Target, the bacterial mRNA interferase HigB: MHVITHARITEASQKWPHAQSALDGWYRIIKANDPKDFAAMKALFPAVDKVGKFYVFDIGGNKIRLIAVVMYKAKKVYIRHVLTHKEYDNENWKEG

Starting antibody Fv, numbered sequentially along each chain: VH: EVQLVESGGGLVQPGGSLRLSCAASGFSLDSHNMHWVRQAPGKGLEWVAAIYAFWGLTYYADSVKGRFTISADTSKNTAYLQMNSLRAEDTAVYYCSRFGFNRDGDVWGQGTLVTVSS VL: DIQMTQSPSSLSASVGDRVTITCRASQDIDDILAWYQQKPGKAPKLLIYSADNLQSGVPSRFSGSRSGTDFTLTISSLQPEDFATYYCQQGYQYPFTFGQGTKVEIK

The site is a largely helical stretch of HigB from H6 to R28, plus K63 on a strand. In heavy CDR-H2, W55 lies against target H6, I9, T10 and Y27, F54 against Y27 and R28, and Y52 against Q20 and D24. Light-chain side chains cover target P17 and H18, while light D30 and D31 form salt bridges with K63. All structures and outcomes here come from computation, not measurement. Each mutant is compared with the incumbent, the best design so far.

With heavy S31G, light Y94F and light F96Y applied, predicted binding is reduced. Heavy S31 only grazes the target, whereas both light rings rest on target P17, where moving a hydroxyl between them might disturb the fit. The mutant has no reliable pose to check.

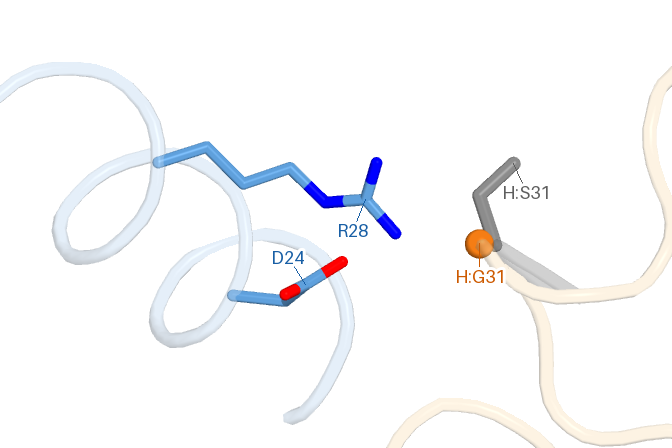
Heavy S31G near target D24 and R28, with the old side chain gray, the new one orange and target residues blue. Dashes in these pictures mark polar contacts in a single prediction; some don't hold up in repeat predictions, and the text doesn't count them.

If the binder takes on heavy F54W, heavy L57Y and light Y94F, its predicted engagement is badly impaired. The model cannot place it confidently. Larger rings at heavy 54 and 57 may crowd the helix around target R28 and T10.

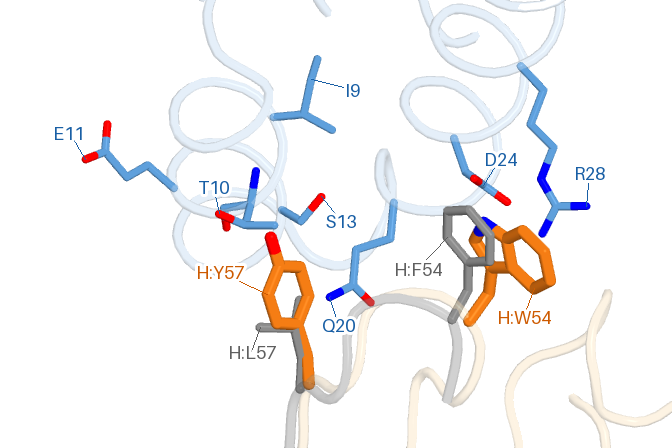
Heavy F54W and L57Y, overlaid on the earlier pose, with target I9, T10, Q20 and R28.

The mutant with heavy N33G and light Y92F is expected to bind far less tightly. Glycine removes the amide that hydrogen-bonds to target Q20, while phenylalanine keeps a ring for target H18. The first is the larger chemical change, but no dependable pose confirms its role.

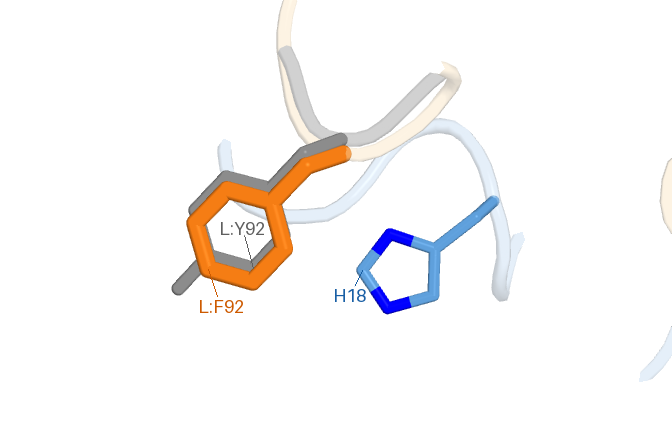
Light Y92F beside target H18, overlaid on the earlier pose.

Heavy S31W, light D31I and light Q93N make a much weaker predicted binder, with no settled pose. Isoleucine cannot keep the salt bridge to target K63, and tryptophan adds bulk near target D24 and R28. Either could hurt.

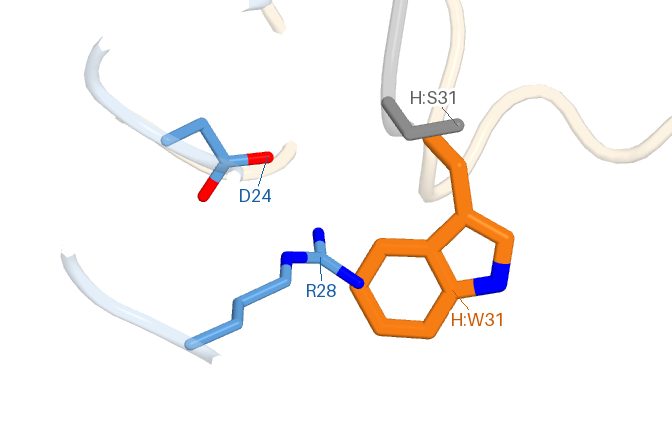
Heavy S31W near target D24 and R28, overlaid on the earlier pose.

Next come heavy Y52H, light G91Q and light F96K. Predicted affinity falls sharply, and placement becomes uncertain. Histidine may not reach the hydrogen bond that heavy Y52 makes with target D24, and lysine replaces the nonpolar ring on target P17 with a charge.

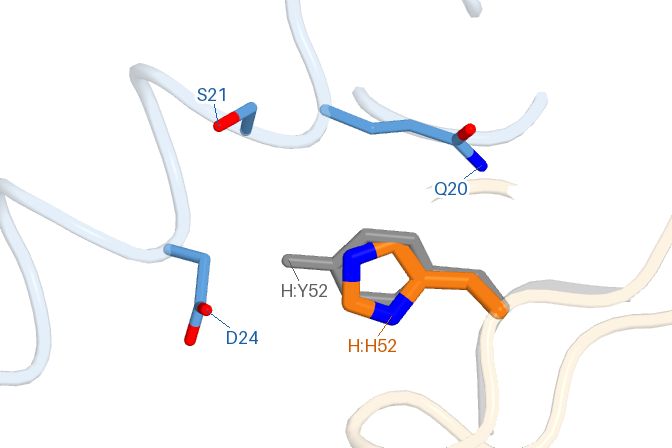
Heavy Y52H with target Q20, S21 and D24, overlaid on the earlier pose.

With heavy D30H, heavy Y52R and light Y92L applied, modelled binding is greatly reduced. Arginine could in principle pair with target D24, but rings are lost from both target Q20 and H18. Without a credible pose, those losses cannot be weighed.

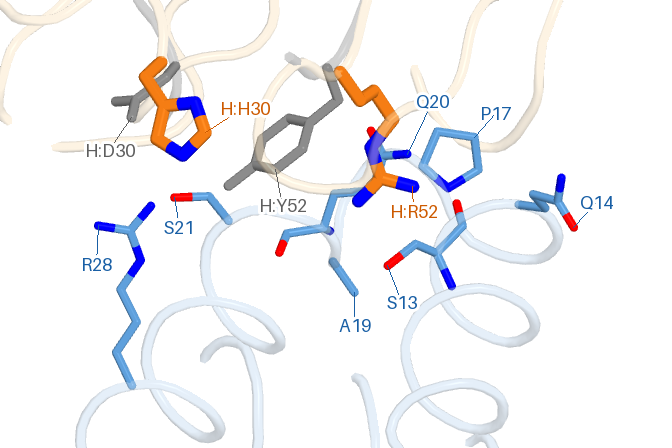
Heavy Y52R and D30H with target Q20, S21 and R28, overlaid on the earlier pose.

If the binder takes on heavy S31D, heavy Y52N and light I32V, its predicted engagement is severely impaired and its pose unresolved. Shorter side chains may leave gaps at target Q20, D24 and H18. Heavy Y52 is again replaced, which suggests that its ring and hydroxyl matter.

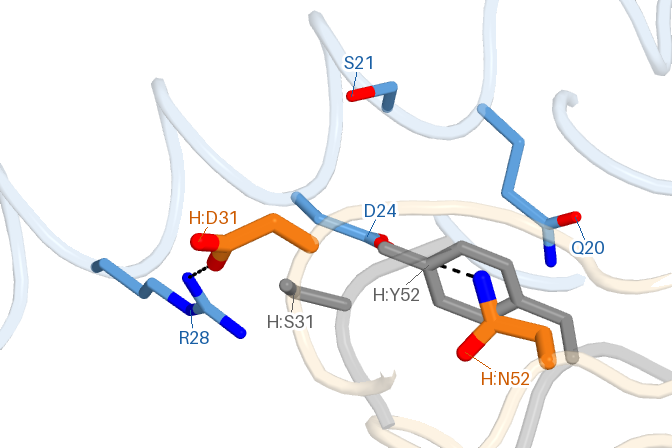
Heavy Y52N and S31D with target Q20, S21, D24 and R28.

The heavy T58I and light Y92F mutant is expected to bind less tightly. Heavy T58 has no lasting contact, and light 92 keeps its ring. The old contacts do not explain the loss, and the new pose is unreliable.

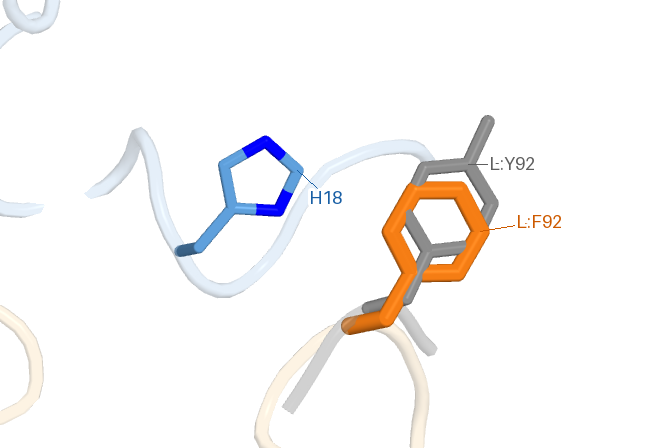
Light Y92F beside target H18.

Heavy S28T with heavy T58I gives a predicted binder about as effective as the incumbent. Neither position holds the target before or after. Heavy W55 gains packing on target D24 while heavy Y59 leaves target Q14, perhaps an even trade. The starting design stays.

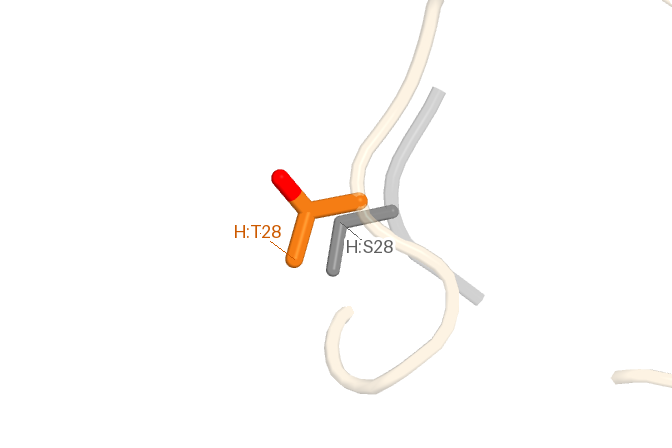
Heavy S28T, with no target residue close enough to draw.

Next are heavy N33G and heavy T58I. Predicted affinity drops steeply, leaving no trustworthy pose. Since T58I was just tolerated, suspicion falls on the glycine, which removes the side chain facing target Q20 and may loosen CDR-H1.

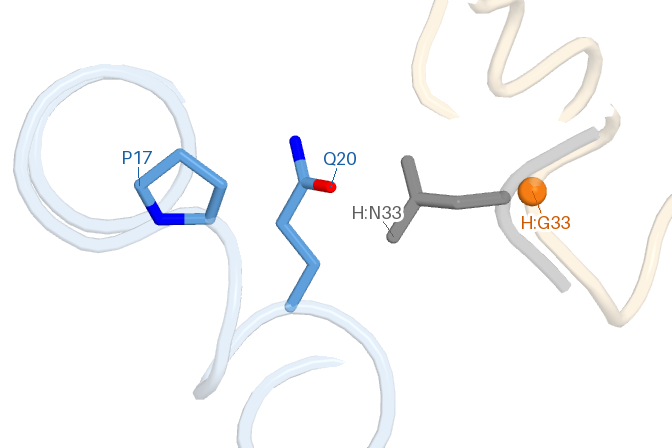
Heavy N33G with target P17 and Q20, overlaid on the earlier pose.

With heavy Y59S and light Y92F applied, predicted binding is roughly maintained. Serine trades packing on target Q14 for a hydrogen bond, and the heavy T58 backbone adds another. Light F92 still packs on target H18 and bonds to it through the backbone, so the tyrosine hydroxyl seems dispensable. Neither swap is kept.

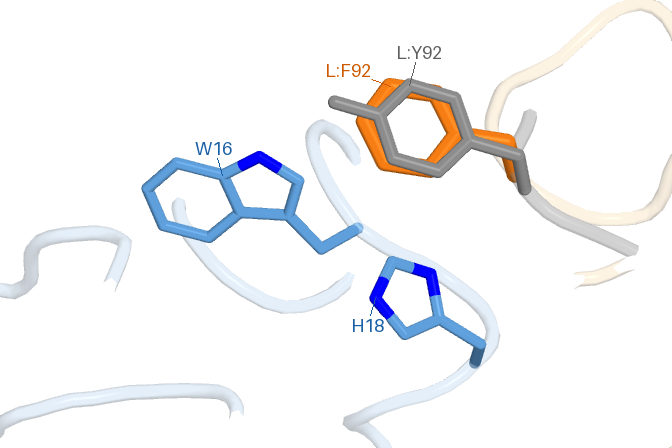
Light Y92F with target W16 and H18.

If the binder takes on heavy F54L and heavy Y59K, its predicted engagement is strongly impaired, with no clear pose. Leucine lacks the flat face that phenylalanine lays against target Y27 and R28. The new charge near target Q14 may also contribute.

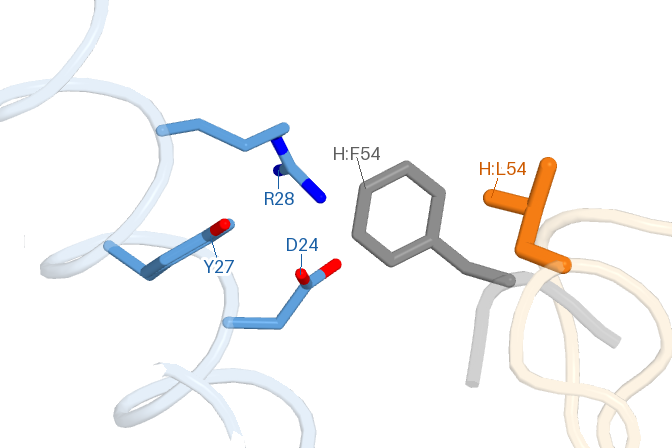
Heavy F54L with target D24, Y27 and R28.

The mutant with heavy F99I, G100L and D106I is expected to bind more tightly, and becomes the incumbent. None of these CDR-H3 positions had a steady contact, and now only L100 brushes target S21. The effect may be indirect: heavy D30 gains a backbone hydrogen bond to target R28, and heavy Y52 extends onto S21. Heavy N33 loses its bond to target Q20, so that bond appears optional. No single swap can be credited.

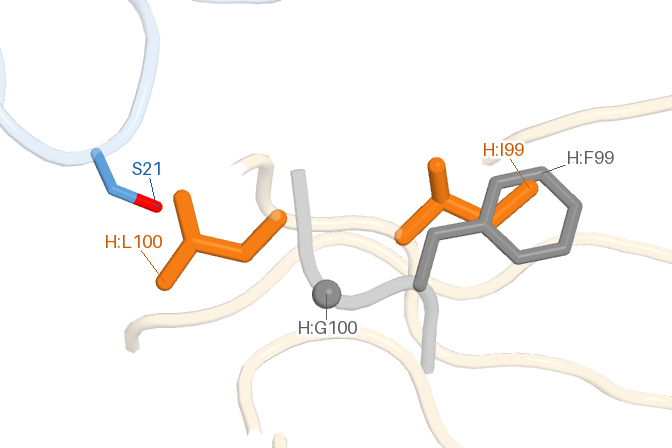
Heavy G100L and F99I with target S21.

Heavy Y52K with light Y92F makes a far weaker predicted binder that the model cannot seat reliably. Y92F has been tolerated before, which points to the lysine. Despite its charge, it presumably cannot replace a rigid ring that covers target Q20, S21 and D24 and hydrogen-bonds to D24.

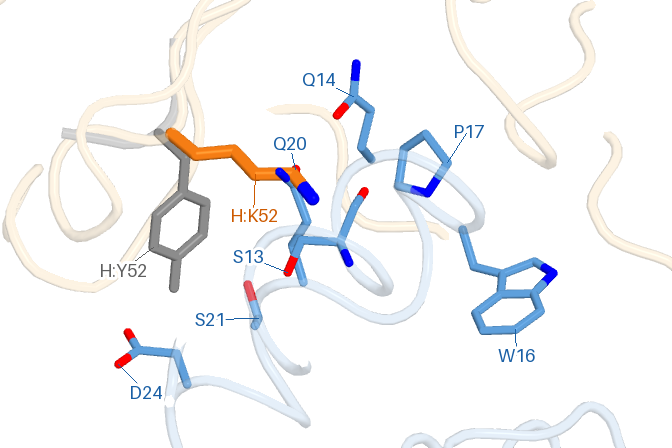
Heavy Y52K with target Q20, S21 and D24, overlaid on the earlier pose.

Next are light D31Q and light G91S. Predicted affinity is much lower and the pose doubtful. Glutamine removes the charge paired with target K63, as isoleucine did earlier. Serine might also crowd the space beside target P17 and H18.

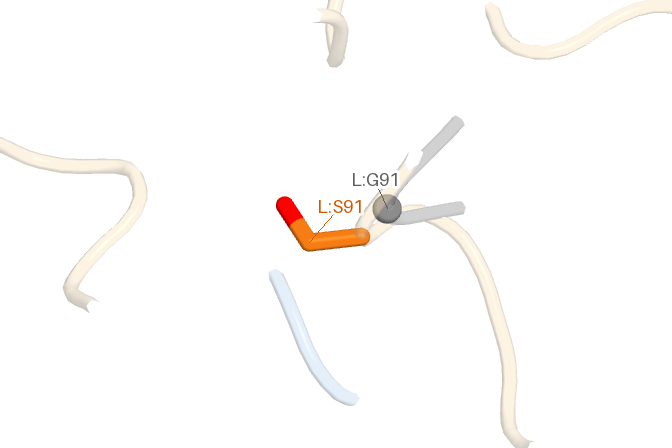
Light G91S, with no target residue close enough to draw.

With heavy T58I and heavy Y59E applied, predicted binding is enhanced, and both swaps join the incumbent. Position 58 still makes no steady contact. Heavy Y59 packed on target Q14 and had come to hydrogen-bond with Q20, whereas E59 merely skims Q14. Heavy Y52 also gives up packing on target S21, and heavy F54 on D24. These contacts do not explain the gain.

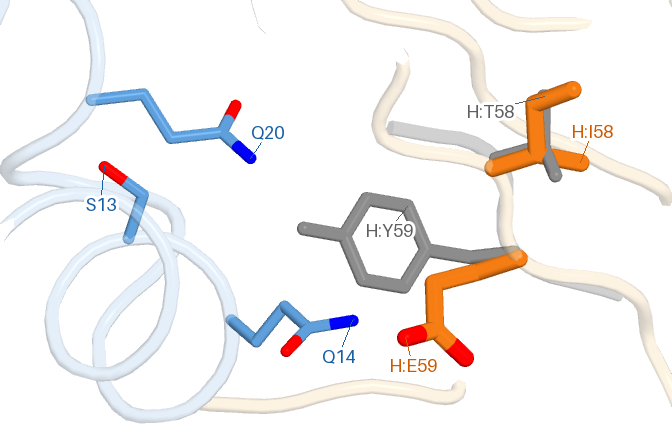
Heavy Y59E and T58I with target S13, Q14 and Q20.

If the binder takes on heavy W55N and heavy L100D, its predicted engagement is heavily impaired. Tryptophan spans target H6, I9, T10 and Y27, while asparagine only grazes H6, T10 and Q20, probably leaving that patch uncovered. Heavy D100 skims target S21 as leucine did. Heavy D30 loses its salt bridge and backbone bond to target R28. New links from heavy N33 to target Q20 and light D28 to target K86 evidently do not compensate.

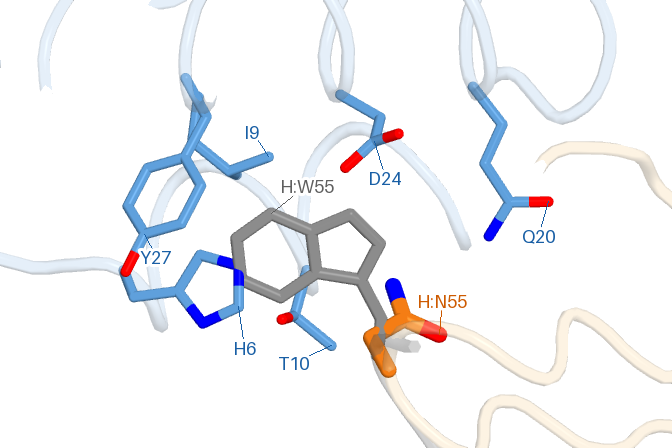
Heavy W55N with target H6, I9, T10, Q20, D24 and Y27.

The best design carries heavy T58I, Y59E, F99I, G100L and D106I, with the light chain unchanged. It is predicted to bind far better than the start, with moderate confidence in the modelled interface.

Final sequence: VH: EVQLVESGGGLVQPGGSLRLSCAASGFSLDSHNMHWVRQAPGKGLEWVAAIYAFWGLIEYADSVKGRFTISADTSKNTAYLQMNSLRAEDTAVYYCSRILFNRDGIVWGQGTLVTVSS VL: DIQMTQSPSSLSASVGDRVTITCRASQDIDDILAWYQQKPGKAPKLLIYSADNLQSGVPSRFSGSRSGTDFTLTISSLQPEDFATYYCQQGYQYPFTFGQGTKVEIK

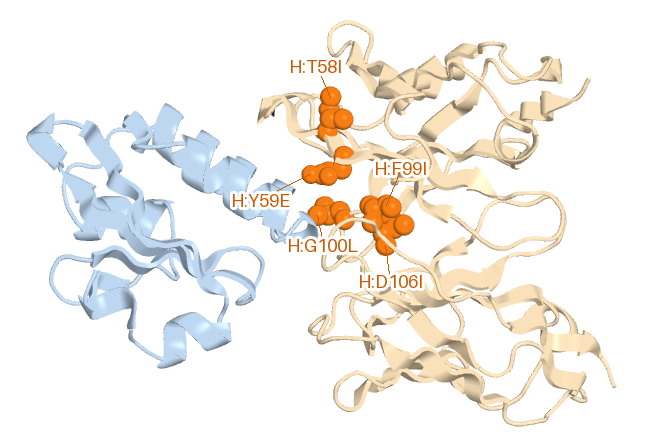
The final complex, with the target pale blue, the binder pale orange and side chains that differ from the start as orange spheres.

The predictions favor an aromatic CDR-H2 on the HigB helix: heavy W55 over target H6, I9, T10 and Y27, heavy F54 against Y27 and R28, and heavy Y52 on Q20 with a hydrogen bond to D24. Heavy L57 adds packing on target T10 and Q14. On the light chain, they favor I32 and a ring at 92 for target H18, and Y94 and F96 for target P17. Acids suit the basic residues, with light D30 and D31 at target K63 and heavy D30 at target R28.

The predicted gains come from positions with little or no direct contact in the final model: aliphatic residues in CDR-H3, and the heavy I58 and E59 pair. The predictions disfavor replacing heavy Y52, F54 or W55, neutralizing light D31, putting glycine at heavy 33, or enlarging light G91. Every mutant combines several swaps, so these warnings about single positions remain inferences.